Client: The target is a bacterial glycine transferase, and the binder is a 77-residue minibinder. Everything said here about structure or binding is a computed prediction, not a measurement.
Target sequence: MKLGIMQPYFFPYIGYFQLLDTVDLWIAFDDTQFIDKGWINRNRILHPEPAKEWQFITLPLAKRGQFDKIRDIRIKSDFDWHAQILGKLTAYKKKAPYYKQTIDFVHSCFDTHENNLARFVIRSLKMTSECIGIQTPIEIQSDMDLKLGKIEHPGQWALRISQAVGAGEYINPLGGIDIFNRKEFESAGVKLTFLQPMLAPYSQRRDGFVSGLSIIDVMMFNSPEALRELLNGYCLLGAST
Starting binder sequence: SYEEDLKELLRIYKEALKDIQRIYKEGKKDYKKRIRKRFDKNEKEAEELAKKNPKLKSLMVILIIEGAGILSYFFAS

In silico complex, binder last:
């Protein structure tokens, strides 16, 4: 059984879904402190002015404490962020061949009374996964009541969760290659693998290519068949490489 | 050259991770703020290098997105 673990991200880039697609179980890590200027409540889409490249779409947050965990954060309820985000997505209206389908999908993601940030974002991840042909189960870490024992260094979270769910392999984004103790994984019988995305360009109906944007950009410009090819555009690296 | 700039991008990222692990091990009460600030420095350095060599832009974006995800393991305790 292959396991992936990441914080819930708001309409993340395709590399996030490549990892989701390659594992047998995905755990949304919601029991960690919220970090400003990350990807949990915002992401990037095309800017209507090509020279500016991209702009943020953002879930505005209600008042929170400095040490609040992601699972305890609420989306701001006194601001029409649906209209703000949908307004920004009109940057795609004239040129994106899949504009209508993608906007209808985003509307369906927003059609909920859920105001908990993590649960809203995880619901959107589940809906996006289904929409683009990913069948991997998504579980919420804080709902699982895992008994992990004492964590002595940051790289142990993934190992202890892997052991608790019976995973034989843990797959991490490549950027974490240096934070794990490889001998601890070997001793526990958990294979450690890293995923390297290849962000292959596609047409955004403008000159150049703005890489690493939200999955929404991918959906705007790609047929389901082209999107599947982009989802497969990665390689897996062993711990010893 | 592209290969020299690629090595520099990876070097900048590795040094940031080393510093972040050191800040965590020191265990001062503001370590999360210091870790975030150290990662912000890495993001700025990576963006400047990708301006000089646009062929690095995809890898730069990958490292920034995935690096932010790695910080979650430092902030889970």
């Amino acid at each position: 059984m292959k396991l992936g673990i990441m914080q819930p991200y708001f309409f993340p880039y395709i590399g996030y879904f490549q990892l989701l697609d390659t594992v047998d179980l995905w755990i949304a890590f919601d029991d960690t402190q919220f970090i400003d200027k990350g990807w949990i409540n915002r992401n990037r889409i095309l800017h209507p002015e090509p020279a500016k490249e991209w702009q943020f779409i953002t879930l505005p947050l209600a008042k929170r404490g400095q040490f609040d965990k992601i699972r305890d954060i609420r989306i701001k309820s006194d601001f029409d962020w649906h209209a703000q985000i949908l307004g920004k997505l009109t940057a795609y209206k004239k040129k994106a061949p899949y504009y209508k389908q993608t906007i209808d999908f985003v509307h369906s993601c927003f059609d909920t009374h859920e105001n908990n940030l993590a649960r809203f974002v995880i619901r959107s991840l589940k809906m996006t996964s289904e929409c683009i042909g990913i069948q991997t189960p998504i579980e919420i870490q804080s709902d699982m009541d895992l008994k992990l024992g004492k964590i002595e260094h940051p790289g142990q979270w993934a190992l202890r969760i892997s052991q608790a769910v019976g995973a034989g392999e843990y797959i991490n984004p490549l950027g974490g290659i240096d934070i794990f103790n490889r001998k601890e994984f070997e001793s526990a019988g958990v294979k450690l693998t890293f995923l390297q995305p290849m962000l292959a360009p596609y047409s955004q109906r403008r000159d150049g290519f703005v890489s690493g944007l939200s999955i929404i950009d991918v959906m705007m410009f790609n047929s389901p068949e082209a999107l599947r090819e982009l989802l497969n555009g990665y390689c897996l690296l062993g711990a010893s490489t | 050259s592209y290969e020299e700039d690629l090595k520099e991008l990876l070097r900048i990222y590795k040094e940031a991770l080393k510093d972040i692990q050191r800040i965590y091990k020191e265990g001062k009460k503001d370590y999360k703020k210091r870790i975030r600030k150290r990662f912000d420095k890495n993001e700025k350095e990576a963006e400047e290098l990708a301006k000089k060599n646009p062929k690095l832009k995809s890898l730069m974006v990958i490292l920034i997105i995935e690096g932010a995800g790695i910080l979650s393991y430092f902030f889970a305790s």
The first design is I65V/A76V, two substitutions in the binder's third helix. How does it do?

Consultant: It is predicted to bind far worse, so the starting binder stays the current lead. In the lead, I65 packs against the target's Y13 and W39, and its backbone hydrogen-bonds to the target's Y9. V65 keeps the packing but loses that bond. A76 sits against the target's F29 and W157, whereas V76 only grazes T32, K69 and W157. The whole pose shifts, perhaps because the bulkier valine fits poorly at 76, though the pair can't be separated.

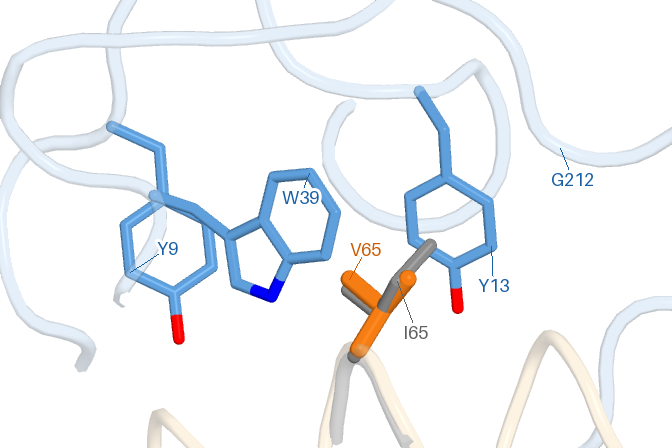
Binder substitution I65V, with the old side chain in gray, the new one in orange, and the target's Y9, Y13, W39 and G212 in blue. Each close-up shows one of several predicted models, with close polar atoms joined by dashes; some don't hold up in repeat predictions, and the text doesn't count them.

Client: Next is S72A/F75K, further along the same helix.

Consultant: Predicted binding is again greatly reduced, and the lead is unchanged. S72 touches the target's Q7 and T32, and F75 lies against Q33 and I35; the backbones of both residues hydrogen-bond to the target's loop. With A72 and K75, the model settles on no reliable pose, so there are no new contacts to read. A likely factor is lysine's charge, which suits I35 poorly where a greasy ring had been.

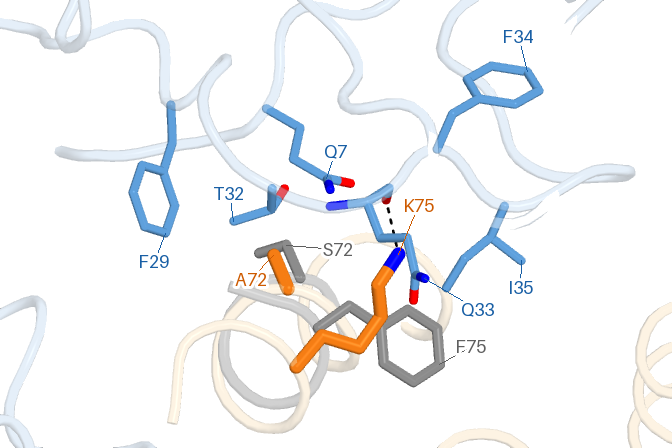
Binder substitutions S72A and F75K, beside the target's Q7, F29, T32, Q33, F34 and I35.

Client: What about I65V/I70N?

Consultant: This one is expected to be a weaker binder, and it is set aside. V65 keeps all of I65's contacts this time, including the backbone bond to the target's Y9. I70 packs against G175, G176 and I179 of the target; N70 keeps only I179 and adds a hydrogen bond to N172. Polar asparagine probably repays too little of the lost hydrophobic packing.

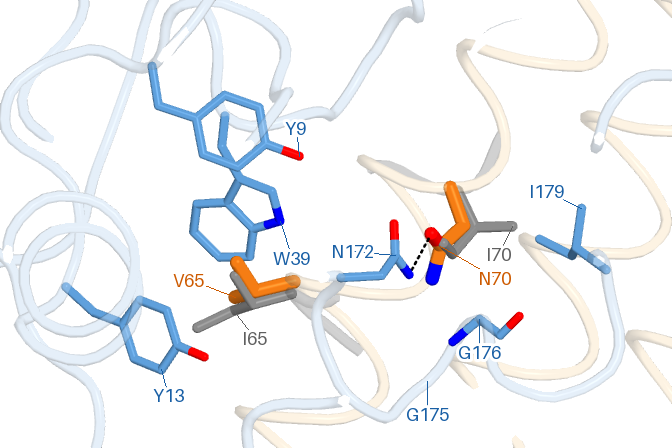
Binder substitutions I70N and I65V, with the target's Y9, Y13, W39, N172, G175, G176 and I179.

Client: Then Y13D/K32E, on the binder's first and second helices?

Consultant: It is predicted to bind worse, so the lead stands. The binder's Y13 packs on the target's G175 and hydrogen-bonds to its backbone; D13 makes no lasting contact. E32 still hydrogen-bonds to the target's Q33, as K32 did. The binder's L17 and R36 pick up new contacts, with D178 and the backbone of D36, but these don't rescue the design. Aspartate has no aromatic ring to replace tyrosine's, which may be much of the problem.

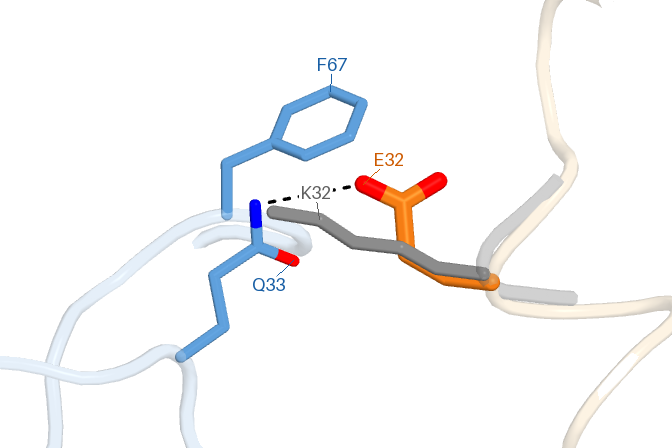
Binder substitution K32E, near the target's Q33 and F67.

Client: L71I/F74L swaps one hydrophobic residue for another at both positions. What happens?

Consultant: Predicted binding is much reduced, and neither substitution is kept. I71 still packs on the target's I35, just as L71 did. F74 reaches both P154 and I179, but L74 touches only P154. Nearby, Y73 loses its contact with P154, and F75 loses a backbone bond to Q33. Leucine is smaller than phenylalanine and has no ring, so it may simply fill less of this surface.

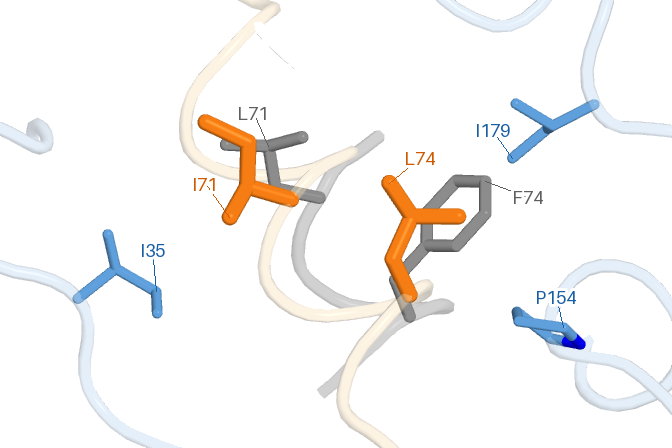
Binder substitutions F74L and L71I, with the target's I35, P154 and I179.

Client: And Y24M/L71F?

Consultant: This design is expected to be a far weaker binder, leaving the lead as it was. Y24, on the first helix, loses its contact with the target's P154 when it becomes methionine. F71 loses the contact with I35 that L71 had. The binder's Y13 also comes away from G175. The larger phenylalanine may not fit where leucine does, but the two changes can't be told apart.

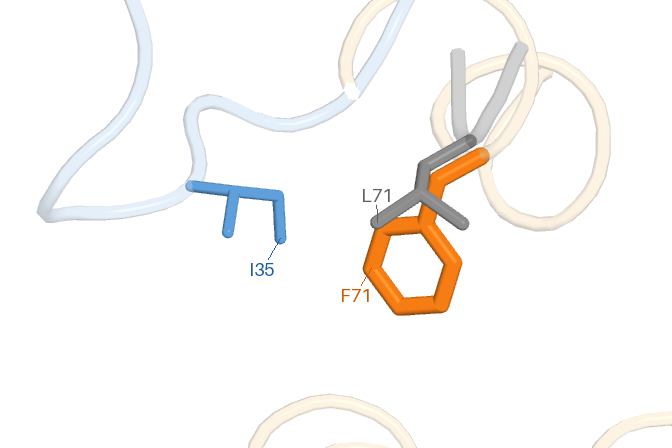
Binder substitution L71F, near the target's I35.

Client: Now K32N/G69V.

Consultant: It is predicted to bind far worse and is dropped. K32's hydrogen bond to the target's Q33 gives way to glancing contacts from N32. At 69, glycine's backbone bonds to the target's Y9; V69 packs on M6 instead, and that bond disappears. I65 and S72 lose their backbone bonds to the target as well. Valine's side chain is nonpolar, so it can't make up for missing hydrogen bonds.

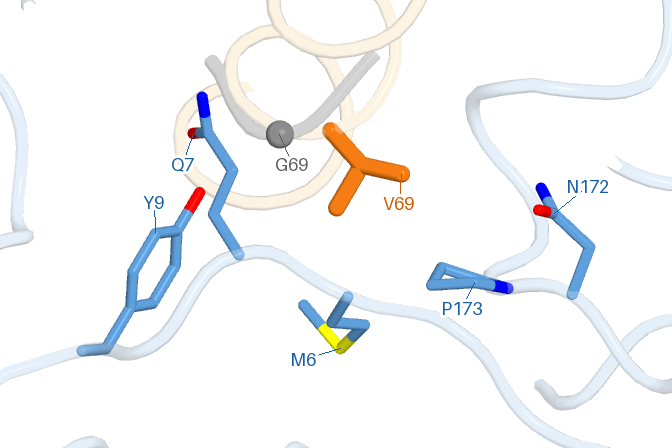
Binder substitution G69V, surrounded by the target's M6, Q7, Y9, N172 and P173.

Client: How does Y73W/F75T compare?

Consultant: Predicted binding drops sharply, and the lead remains. W73 loses the hydrogen bond Y73 made to the target's Y170, yet it keeps F29, P154 and W157 and adds I5, A158 and I179. T75 hydrogen-bonds to the backbone of Q33 but no longer packs on I35. Threonine is smaller and has no ring, so the loss at 75 is a plausible contributor; the contacts at 73 alone don't explain the result.

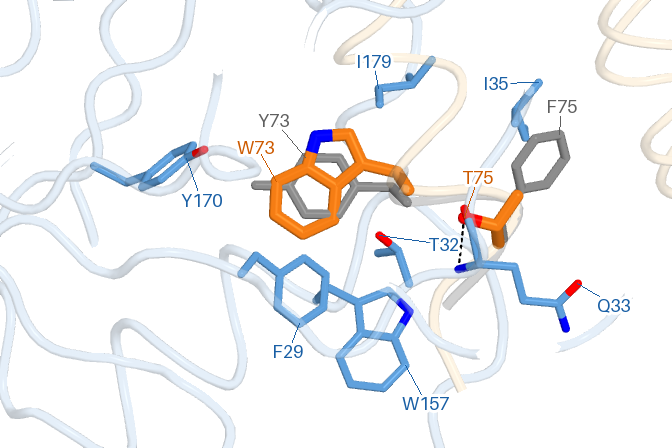
Binder substitutions Y73W and F75T, with the target's F29, T32, Q33, I35, W157, Y170 and I179.

Client: I65Y/E66M changes two neighbors on the third helix. What is its effect?

Consultant: A much weaker binder is expected, so neither change is carried forward. Y65 gains packing on the target's Y9 and a hydrogen bond to N43. E66 had hydrogen-bonded to the target's Y13 and to the backbone of L174 and G175. M66 packs on P173, L174 and P197 but makes none of those bonds. Methionine lacks glutamate's charge and polar oxygens, which probably matters here.

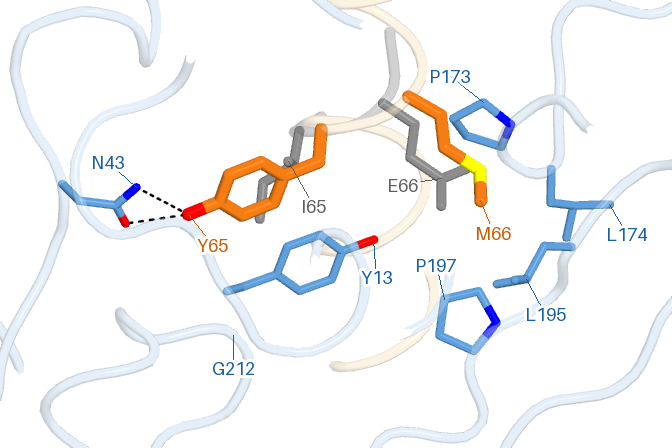
Binder substitutions E66M and I65Y, with the target's Y13, N43, P173, L174, L195, P197 and G212.

Client: L17N/I62L is next.

Consultant: It too is predicted to bind far worse, and the lead holds. Position 17 only brushes the target's G175 and D178 before and after. L62 keeps I62's packing on P197 and L199 and adds the target's Y13. The backbone bonds from I65 to Y9 and from S72 to T32 are lost, but the contacts don't show why these two substitutions would cause that.

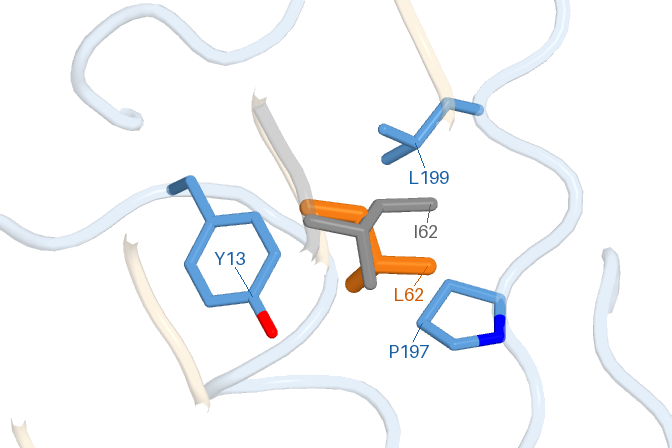
Binder substitution I62L, near the target's Y13, P197 and L199.

Client: What does V61F/Y73F do?

Consultant: Predicted binding is improved, and this design becomes the current lead, carrying both substitutions. F61 packs on the target's R44, where V61 had touched G212. F73 gives up tyrosine's hydrogen bond to Y170 but keeps F29, P154 and W157, adds I5, and gains a backbone bond to W157. Without its hydroxyl, phenylalanine may be better suited to these largely hydrophobic neighbors. Which substitution matters more is unknown.

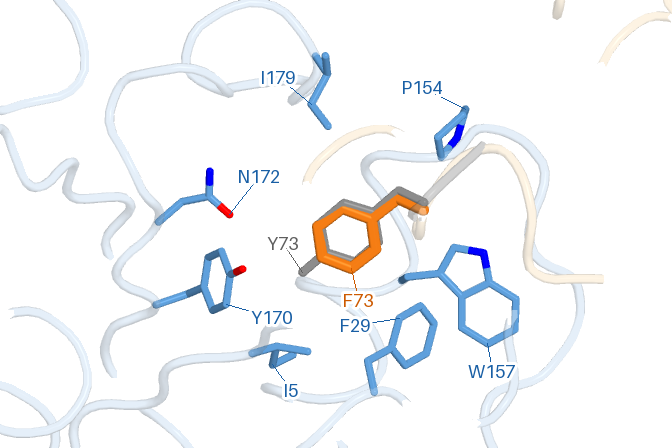
Binder substitution Y73F, among the target's I5, F29, P154, W157, Y170, N172 and I179.

Client: Starting from that lead, how about R36H/F73A?

Consultant: It is predicted to bind far worse, so F73 and R36 stay. A73 merely grazes the target's P154, losing the packing on I5, F29 and W157. H36 loses R36's hydrogen bond to the backbone of the target's D36 and most of its contact with I35. Alanine is probably too small to fill the space the phenylalanine occupied, though the histidine may also contribute.

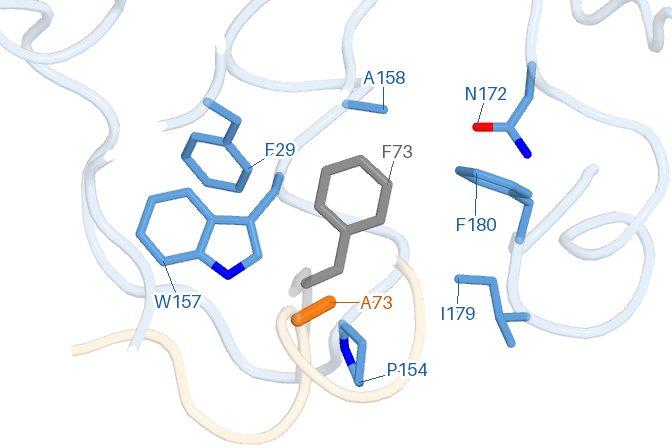
Binder substitution F73A, with the target's F29, P154, W157, A158, N172, I179 and F180.

Client: And Q21P/I65L?

Consultant: Predicted binding is greatly reduced, with no change of lead. Q21, on the first helix, hydrogen-bonds to the backbone of the target's D178 and packs on I179; P21 only skims I179. L65 gains packing on Y9 but loses the backbone bond to it. Proline tends to disrupt helices, which may well count against it at 21.

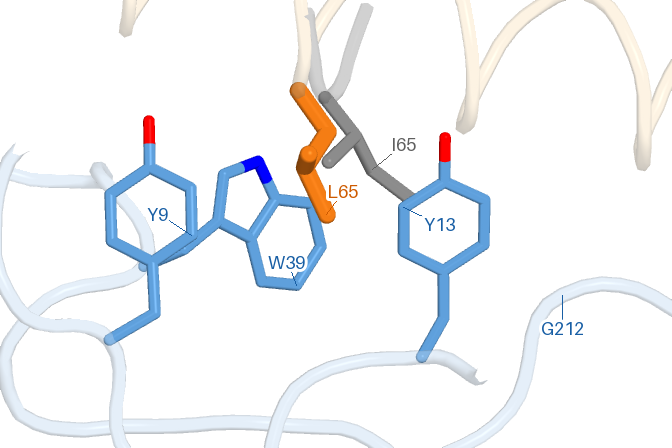
Binder substitution I65L, near the target's Y9, Y13, W39 and G212.

Client: Y13D returns, now paired with A76G.

Consultant: The pair is expected to bind far more weakly, so both are rejected. As before, D13 leaves the target's G175 without a partner. A76 packs on F29 and W157 and bonds through its backbone to T32; G76 retains only slight contacts with D31, T32 and W157. Glycine has no side chain to pack, a likely part of the loss.

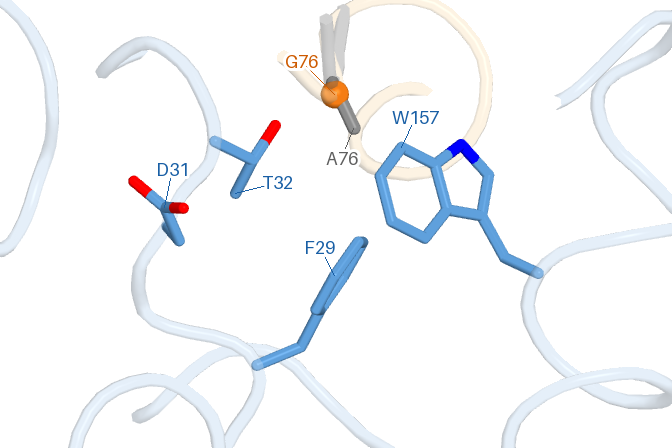
Binder substitution A76G, with the target's F29, D31, T32 and W157.

Client: What about L59E/S72G?

Consultant: This is predicted to bind better than the current lead and replaces it, so L59E and S72G join V61F and Y73F. Neither L59 nor E59 has a steady contact with the target. G72 loses serine's packing on Q7 and T32 but keeps the backbone bond to T32, while G69 adds a backbone bond to Q7. Several other contacts disappear, so the contacts don't really explain the gain.

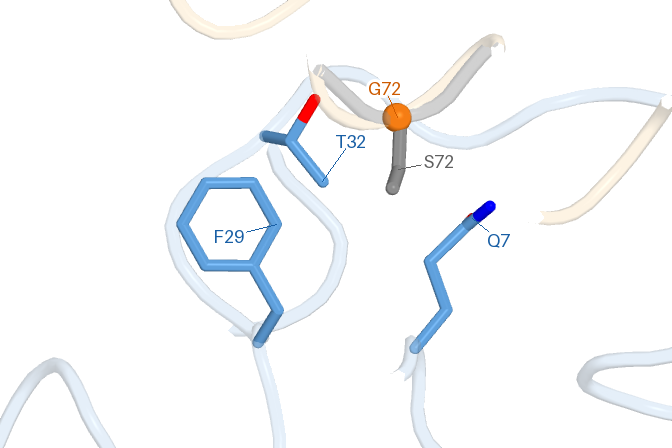
Binder substitution S72G, beside the target's Q7, F29 and T32.

Client: Finally, G69D/F75L?

Consultant: Predicted binding is essentially unchanged, and the lead is kept as it is. D69 retains the backbone bonds to the target's Q7 and Y9, adds a side-chain bond to the backbone of Q7, and packs on M6 and Y9. L75 preserves F75's contacts with T32, Q33 and I35. Being hydrophobic, leucine seems able to stand in for phenylalanine here.

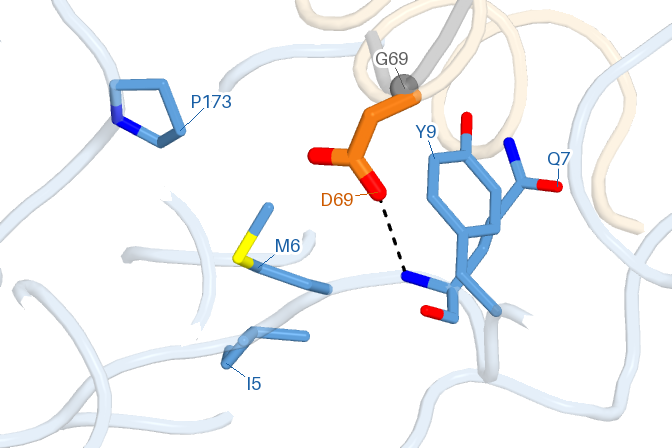
Binder substitution G69D, with the target's I5, M6, Q7, Y9 and P173.

Client: Which design is the overall best?

Consultant: The one carrying L59E, V61F, S72G and Y73F, which is predicted to bind far better than the starting binder.
Final binder sequence: SYEEDLKELLRIYKEALKDIQRIYKEGKKDYKKRIRKRFDKNEKEAEELAKKNPKLKSEMFILIIEGAGILGFFFAS

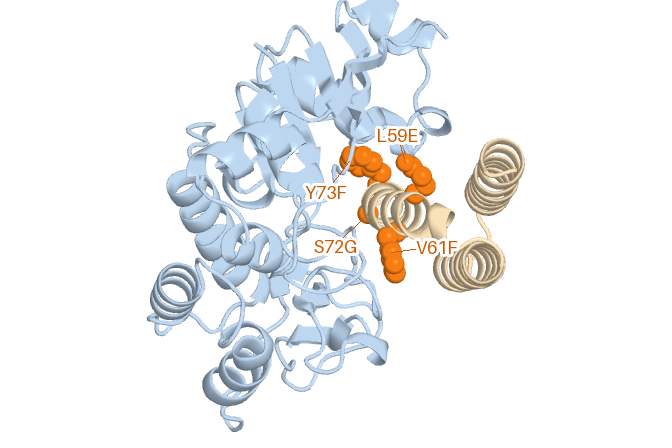
The whole final complex, with the target in pale blue, the binder in pale orange, and side chains that differ from the start shown as orange spheres.

Client: So what does this target want from a binder?

Consultant: The predictions favor a third helix that carries most of the interface. At 73 they favor phenylalanine, set among the target's I5, F29, P154 and W157; alanine and tryptophan both appeared in weaker designs. Position 74 seems to want phenylalanine too, and 75 a hydrophobic side chain: leucine held up, lysine and threonine did not.

Isoleucine suits 62, 65 and 70, and leucine suits 71. Even close relatives at 62, 65 and 71 came with losses, though always alongside a second change. Position 76 favors alanine over both valine and glycine. Position 66 favors glutamate, for its hydrogen bonds around the target's Y13 and G175.

Small residues work at 69 and 72, where the backbone bonds to the target's loops. Aspartate is tolerated at 69, but valine came with a large loss. Glycine at 72 arrived in an improved design, with L59E sharing the credit.

On the first two helices, the predictions favor tyrosine at 13 and 24, glutamine at 21, and the long, positively charged K32 and R36. Avoid aspartate at 13, which appeared in two weaker designs, and proline at 21. Since every design changed two positions at once, each of these preferences is a lead to test singly, not a settled rule.